Mutating a nanobody against a bacterial Hpt domain-containing protein

The surface that this nanobody covered in the models was a helical face of a bacterial Hpt domain-containing protein, where acidic side chains lay beside nonpolar ones. All structures and changes in binding described here were predicted by computation, and none was measured.

Target sequence: MGTTLDEDITAREAQSTDRPVDLAHLARQTMGSRELEREVLHLFLRQTARVMPRFADPSADRVLLAHILLGSARGIGARQVAAAAERLEQVARVNPRAIERELDDLAEAIETTNSFIRTLVAA

Starting nanobody: QVQLQESGGGLVQPGGSLRLSCAASGFTSRIFMMRWYRQAPGEEREFVAFIRIRRGRTNYADSVKGRFTISRDNGKNTLYLQMNSLKPEDTAVYFCVAVNTFLRESWGQGTQVTVSS

Folding the sequences together gives this model.
Amino acid sequence: MGTTLDEDITAREAQSTDRPVDLAHLARQTMGSRELEREVLHLFLRQTARVMPRFADPSADRVLLAHILLGSARGIGARQVAAAAERLEQVARVNPRAIERELDDLAEAIETTNSFIRTLVAA
Amino acid sequence: QVQLQESGGGLVQPGGSLRLSCAASGFTSRIFMMRWYRQAPGEEREFVAFIRIRRGRTNYADSVKGRFTISRDNGKNTLYLQMNSLKPEDTAVYFCVAVNTFLRESWGQGTQVTVSS
């Protein structure tokens, strides 16, 4: 069975608080280092700031942009951003010009998550 | 280029109410969210509330939940903040912010709210 690790990750995600970032996941990914946690969270803030404006360019590869955000979100346990980025990626593969709803949902998830992150890194 | 003009600030006694307005014009890209922030003297800017323009979804800072209501006028691109049960700690300059779909922000100049006996 694929096994207990995949199922364990899913169970932990289901047990997560309402917080936009899964802090237990982040602590595991960073080996409990608070300095590394802050560094990774700052990288996420910069990544979203760099990638989101690129969706305005009609020639941009929207599947790739969504995929980049999906990976970044999974890396810090930002489940809402990951889900929205995955939906955007799926729609963009079929019709990259019809992503308005998914882009709105992604922008909202990112705004919520980044507001939370800013409170963590300001401390 | 989006231009934002806040109004409705003033001096009010504790327990009183005020309604702030923010008129938005000059849109060159779709606005997906509008927010209110505030900044007290010597403090950093603090999130107050947001509203999603198309979906109408709202969210509030814990410090204002149940006392403040964010809303908009569908026909006039005007954002409101109804502030009830005001407290001295609500004293601040209140800023209107428009956020486009690509997460770029435009800020107003702010309007002063003073809650004092």
């Amino acid at each position: 069975m694929g096994t207990t690790l995949d199922e364990d990750i899913t169970a932990r995600e289901a047990q997560s608080t309402d917080r936009p970032v899964d802090l237990a996941h982040l602590a595991r990914q960073t080996m409990g280092s608070r300095e590394l946690e802050r560094e990774v969270l700052h990288l996420f803030l910069r990544q979203t700031a760099r990638v989101m404006p690129r969706f305005a360019d009609p020639s941009a590869d929207r599947v790739l942009l969504a995929h980049i955000l999906l990976g970044s979100a999974r890396g810090i346990g930002a489940r809402q951003v990951a889900a929205a980025a995955e939906r955007l990626e799926q729609v963009a593969r079929v019709n990259p010009r019809a992503i308005e709803r998914e882009l709105d949902d992604l922008a909202e998830a990112i705004e919520t998550t980044n507001s939370f992150i800013r409170t963590l890194v300001a401390a | 280029q989006v231009q934002l003009q806040e109004s409705g600030g003033g001096l009010v006694q504790p327990g009183g109410s005020l309604r702030l307005s923010c008129a938005a014009s000059g849109f060159t890209s779709r606005i997906f969210m509008m927010r209110w922030y505030r900044q007290a003297p010597g403090e950093e800017r603090e999130f107050v509330a947001f509203i999603r323009i198309r979906r109408g979804r709202t969210n509030y800072a814990d410090s204002v939940k149940g006392r403040f209501t964010i809303s908009r006028d569908n026909g006039k691109n005007t954002l409101y903040l109804q502030m009830n049960s005001l407290k001295p700690e609500d004293t601040a300059v209140y800023f209107c912010v428009a956020v486009n779909t690509f997460l770029r922000e435009s800020w107003g100049q702010g309007t002063q709210v003073t809650v004092s006996s």

Residues are numbered sequentially along each chain, without an antibody numbering scheme. Each trial mutated the best nanobody so far, called the working design, and was compared with it. Residues belong to the nanobody unless marked as the target's.

Trial 1. N100D, in CDR3, was predicted to bind better than the starting nanobody and became the working design. The start could not be placed on the target with confidence, whereas this variant could. D100 itself held no lasting contact with the target, so the contacts did not explain the gain.

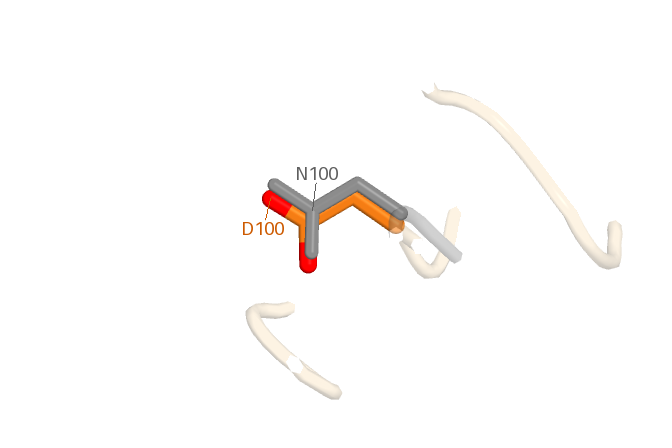
Close-up of N100D, with no target residue near enough to draw; in close-ups the old side chain is gray, the new one orange and target residues blue. The close-ups each come from a single predicted structure, whose polar contacts are dashed; the description keeps to bonds found in a majority of the models.

Trial 2. R54K+T101K+L103F weakened predicted binding. R54 in CDR2 had formed a salt bridge with target D104. In CDR3, T101 had rested against target L103, and the nanobody's own L103 against target M52, A107 and I110. The variant had no reliable placement, and no single mutation could be blamed.

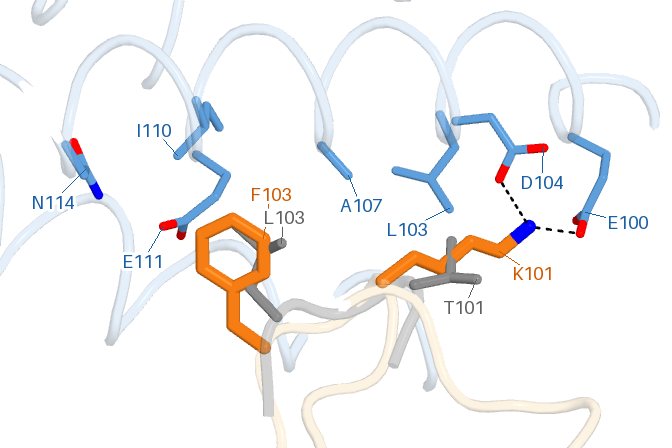
L103F and T101K near target L103, D104, A107 and I110.

Trial 3. In predicted binding, M33H+L103Y was a long step backward. M33 in CDR1 had lain against target E111, and L103 against the nonpolar patch around target M52. Both became rings bearing polar groups, which may have fitted poorly, but the model was too uncertain to show this.

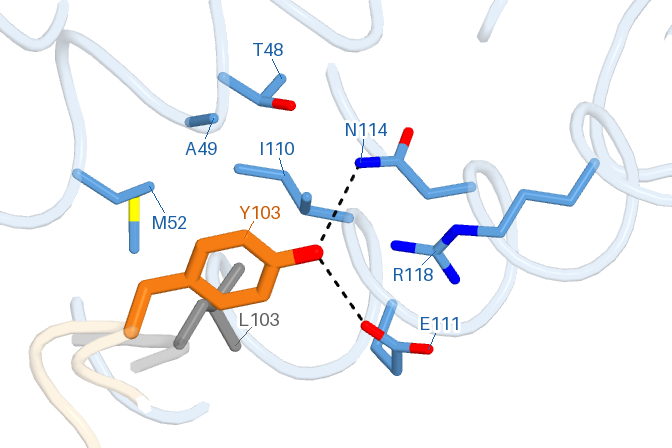
L103Y near target M52, I110 and E111.

Trial 4. The computed outcome for R52M+R54Q was strongly negative. Both CDR2 arginines had formed salt bridges with target D104, and R52 also with target E108. Removing their positive charge opposite an acidic surface plausibly cost the variant its defined binding position.

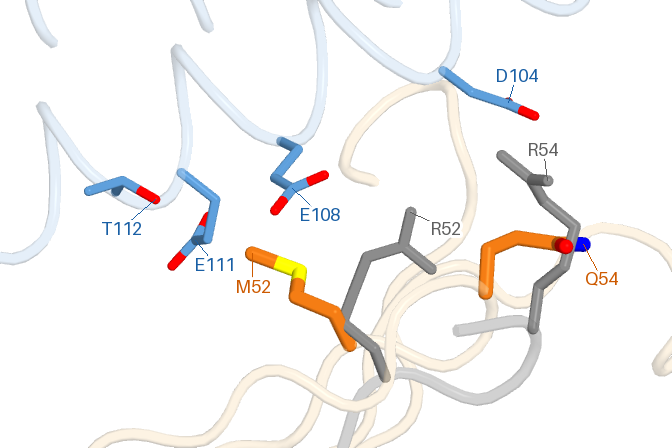
R52M and R54Q near target D104 and E108.

Trial 5. For F32W+F102L, the prediction was a large loss relative to the working design. F32 in CDR1 had covered target A107, E108 and E111, while F102 in CDR3 had touched target F55, A56 and L103. One side chain grew and the other shrank, and without a trustworthy model their effects could not be separated.

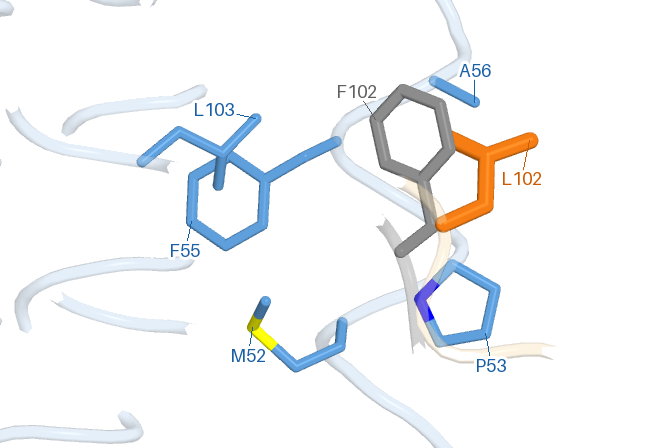
F102L near target F55, A56 and L103, with the variant laid onto the earlier design's pose.

Trial 6. R35F+T101L greatly weakened predicted binding and left the placement uncertain. R35 in CDR1 had paired with target E111, despite the like charge of target R118 nearby, and phenylalanine could not supply that salt bridge. T101L also replaced a small polar contact with target L103 by a larger, nonpolar side chain.

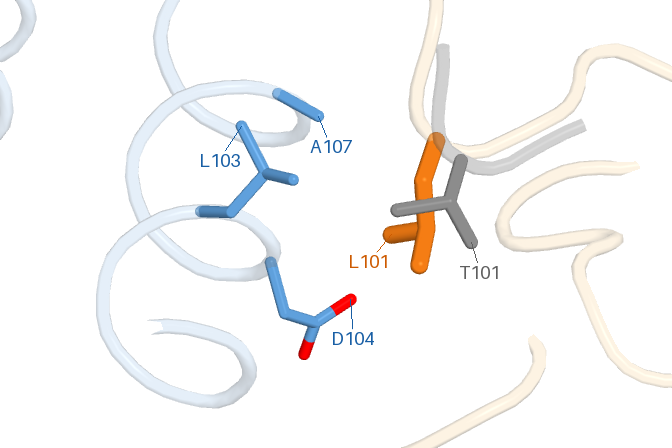
T101L near target L103, D104 and A107.

Trial 7. R52L alone was a major setback in predicted binding. Leucine could not keep the salt bridges to target D104 and E108, and the nanobody no longer docked convincingly. This suggested that the working design, as it then sat, depended on the arginine.

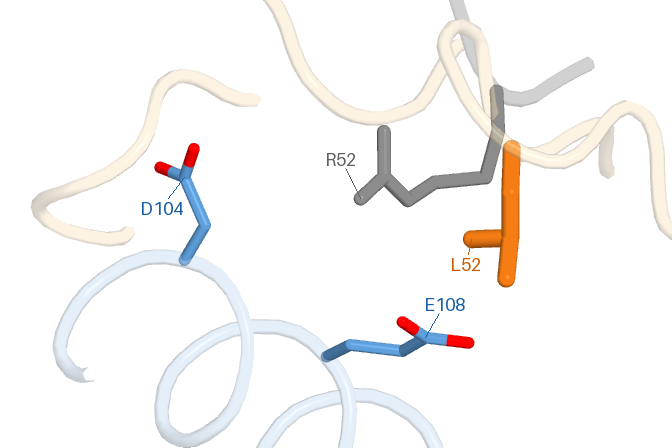
R52L near target D104 and E108.

Trial 8. The computed result for R52A+R54K was strongly unfavorable, again without a dependable pose. Lysine preserved the charge at 54, but alanine could not reach target D104 and E108 as R52 had, a loss consistent with trial 7.

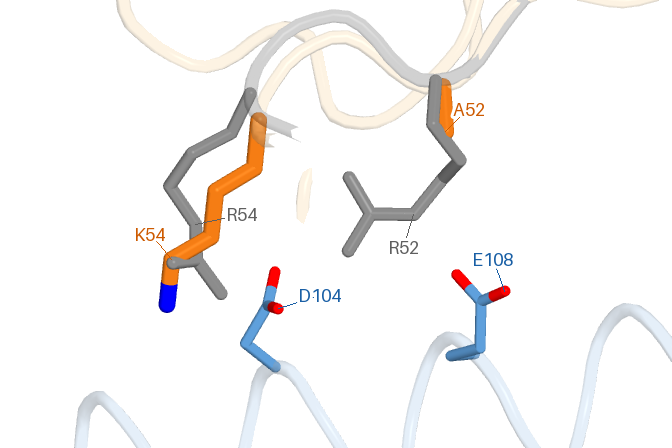
R52A and R54K near target D104 and E108, with the variant laid onto the earlier design's pose.

Trial 9. For R54K+R57K+F102Y, the prediction was a loss. Y102 kept the contacts with target F55, A56 and L103, and position 57 in CDR2 merely went from grazing target E108 to grazing target T112. The clearest change was that K54 lost the salt bridge to target D104, hinting that lysine lacked arginine's reach or geometry.

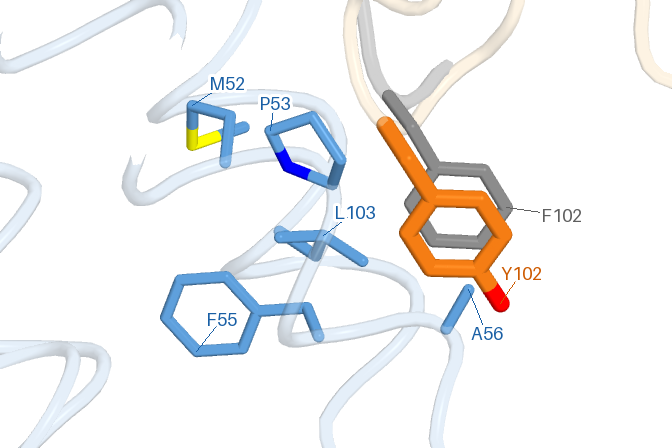
F102Y near target F55, A56 and L103.

Trial 10. F32W+L103F sharply weakened predicted binding, and no credible placement emerged. Both mutations enlarged side chains that already lay against the target, on either side of target A107, so crowding was a possible cause. Neither had been tested alone.

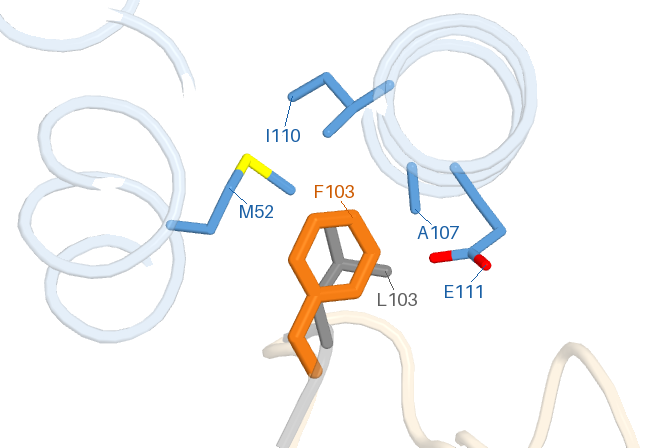
L103F near target M52, A107, I110 and E111.

Trial 11. In predicted binding, F32I+V99I+T101N was a large improvement, and it became the working design. The nanobody shifted. I32 touched target A107 and E108 but no longer E111, and I99 in CDR3 made no persistent contact. Where T101 had touched target L103, the N101 amide hydrogen-bonded to target D104. R30 in CDR1 gained salt bridges to target E100 and D104, while R52 lost its bridge to target E108. The new polar contacts probably helped, though the credit belonged to the mutations jointly.

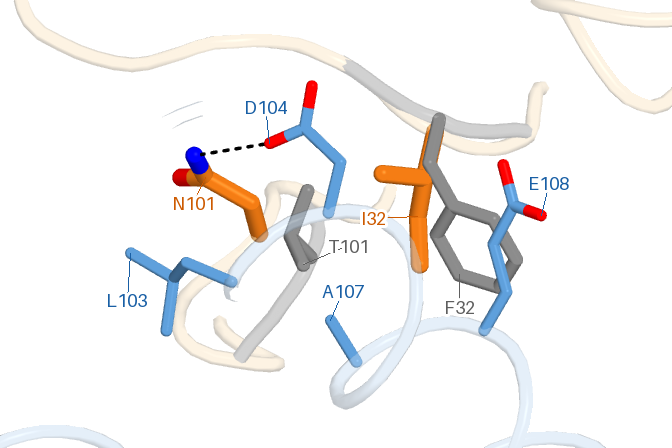
F32I and T101N near target L103, D104, A107 and E108, with the old binder laid onto the new pose.

Trial 12. The computed outcome for N59H+F102M was strongly negative. Position 59 in CDR2 had no regular contact before or after, but flexible M102 let go of target F55, A56 and L103. The pose moved, breaking the salt bridges from R30 to target E100 and from R54 to target E108. Losing the nonpolar anchor may have loosened the rest.

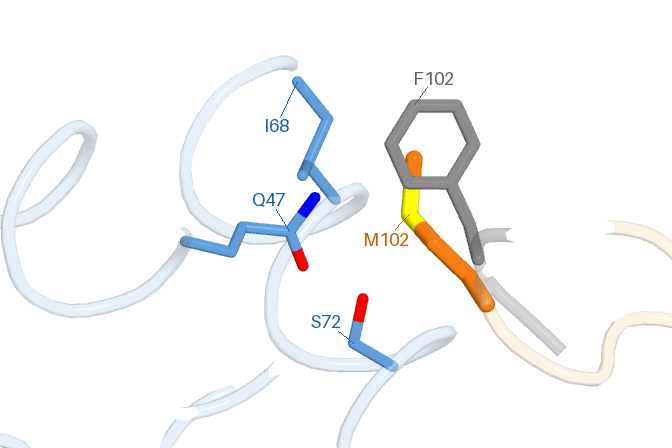
F102M near target Q47, I68 and S72, with the old binder laid onto the new pose.

Trial 13. For R54S+R55G+N101E, the prediction was a heavy loss. R55 in CDR2 had not engaged the target, but S54 gave up salt bridges to target D105 and E108. E101 replaced a hydrogen-bond donor to target D104 with a charge likely to repel it. The nanobody adopted a different pose, with E101 against target L43.

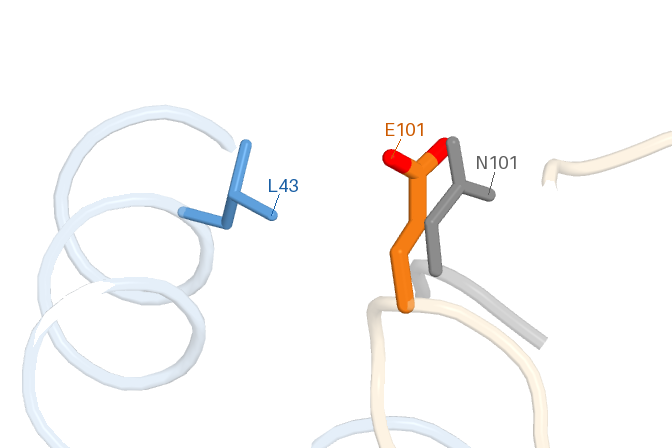
N101E near target L43, with the old binder laid onto the new pose.

Trial 14. R35N weakened predicted binding. The short, neutral asparagine only brushed target E111, where arginine had formed a salt bridge. As the nanobody shifted, R52 lost its bonds to target E111 and T112, and new contacts from I32 and I99 apparently did not compensate. This single mutation argued for positive charge at 35.

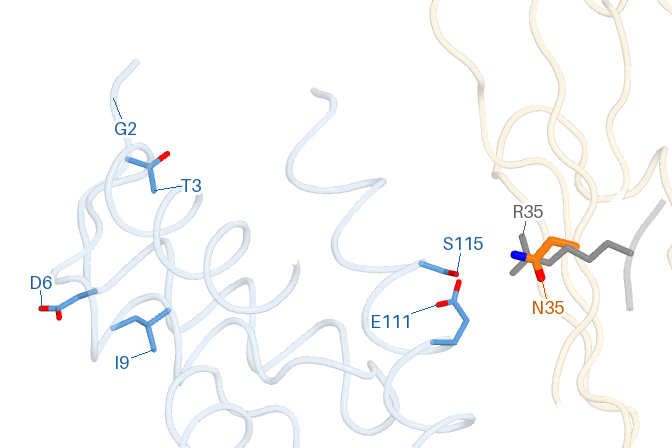
R35N near target E111 and S115.

Trial 15. In predicted binding, R54H+N101H fell far behind the working design. H101 kept the hydrogen bond to target D104 and also touched target L103. The shorter, mostly neutral H54, however, lost the salt bridges to target D105 and E108, making it the likelier cause.

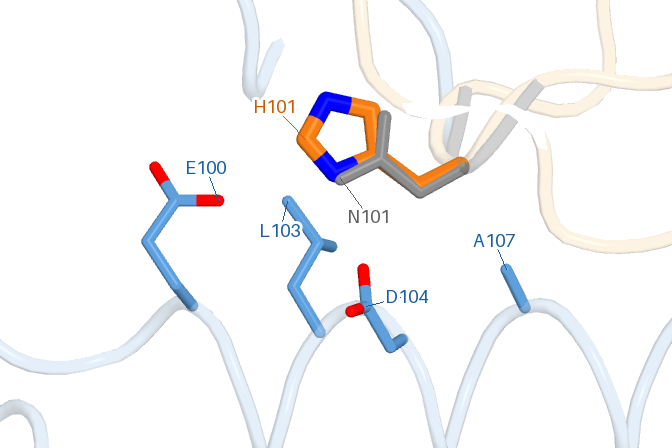
N101H near target E100, L103, D104 and A107.

Trial 16. The computed outcome for I31L+R35K was positive, and both mutations were carried forward. Position 31 in CDR1 remained without a stable contact. K35 kept the salt bridge to target E111, lay against that residue and added a hydrogen bond to target S115, although target R118 was close. The pose adjusted: I32 reached target D104, I99 reached target E111, R52 switched its salt bridge from target E111 to E108, and R54 lost its bridge to target E108. Lysine seemed to suit this site, but was not tested alone.

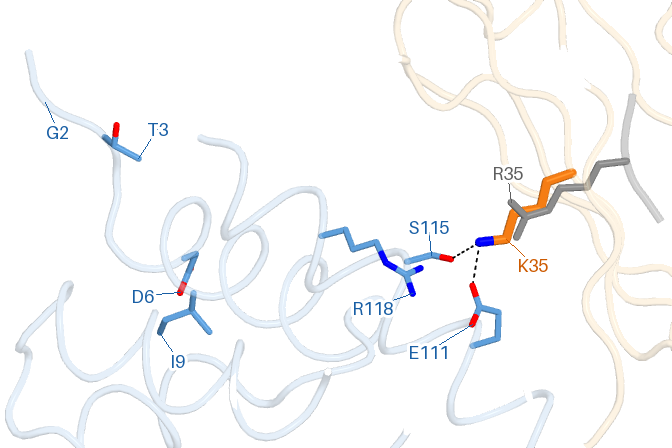
R35K near target E111, S115 and R118.

Trial 17. For R52V+F102L, the prediction was a gain, and the pair entered the working design. V52 replaced the salt bridge to target E108 with simple packing. L102 held target F55 and A56 but released target L103, which N101 now touched. Leucine at 102 and nonpolar residues at 52 had featured in earlier losses, so the intervening mutations and shifts may have changed what these positions needed. The contacts alone did not explain the improvement.

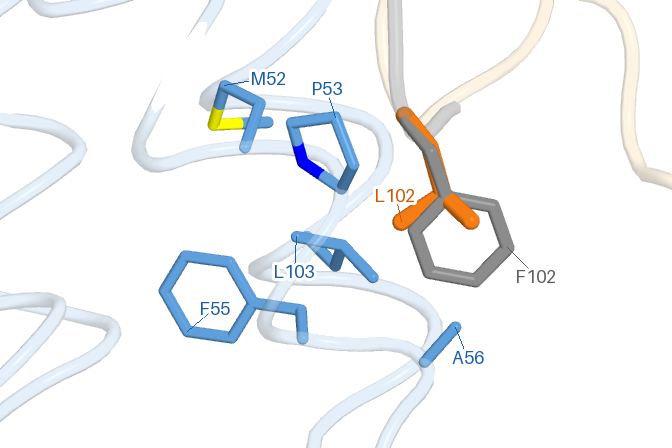
F102L near target F55, A56 and L103.

Trial 18. K35F+D100W greatly weakened predicted binding and was discarded. Phenylalanine could form neither the salt bridge to target E111 nor the hydrogen bond to target S115, and bulky tryptophan replaced an aspartate that had only skimmed target A107. The placement became uncertain, leaving each mutation's share unknown.

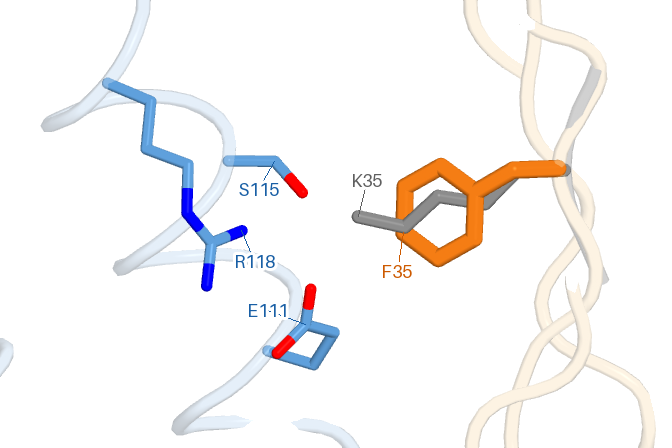
K35F near target E111, S115 and R118, with the variant laid onto the earlier design's pose.

The best design overall came from trial 17 and carried I31L+F32I+R35K+R52V+V99I+N100D+T101N+F102L. It had a confidently modelled interface and was predicted to bind far better than the start.

Final nanobody: QVQLQESGGGLVQPGGSLRLSCAASGFTSRLIMMKWYRQAPGEEREFVAFIVIRRGRTNYADSVKGRFTISRDNGKNTLYLQMNSLKPEDTAVYFCVAIDNLLRESWGQGTQVTVSS

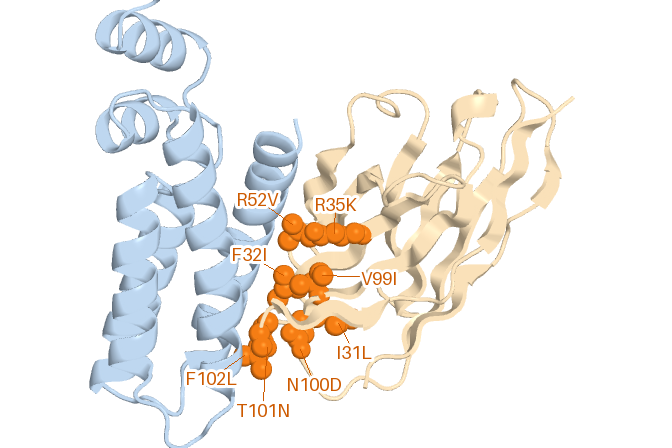
The whole final complex, with the target pale blue, the binder pale orange and side chains that differ from the start as orange spheres.

Against this target, the predictions favored positive side chains facing the acidic residues: R30 at target D104, R54 at target D105, and K35 at target E111 and S115. Hydrogen bonds came from N101 to target D104 and from R57 to target T112. They also favored moderately sized nonpolar side chains: L102 on target F55 and A56, L103 on target M52, A107 and I110, and I32 across target D104, A107 and E108. M33 and I99 covered target E111, F50 met target S115, and V52 sufficed at target E108 in the late design.

The predictions disfavored removing the positive charge at 35. Every variant that replaced R54, or put tryptophan at 32 or an aromatic ring at 103, also fared worse, although those mutations always came with others. Position 52 showed a further thing to avoid: assuming that a side chain needed in one pose is still needed after the interface has moved.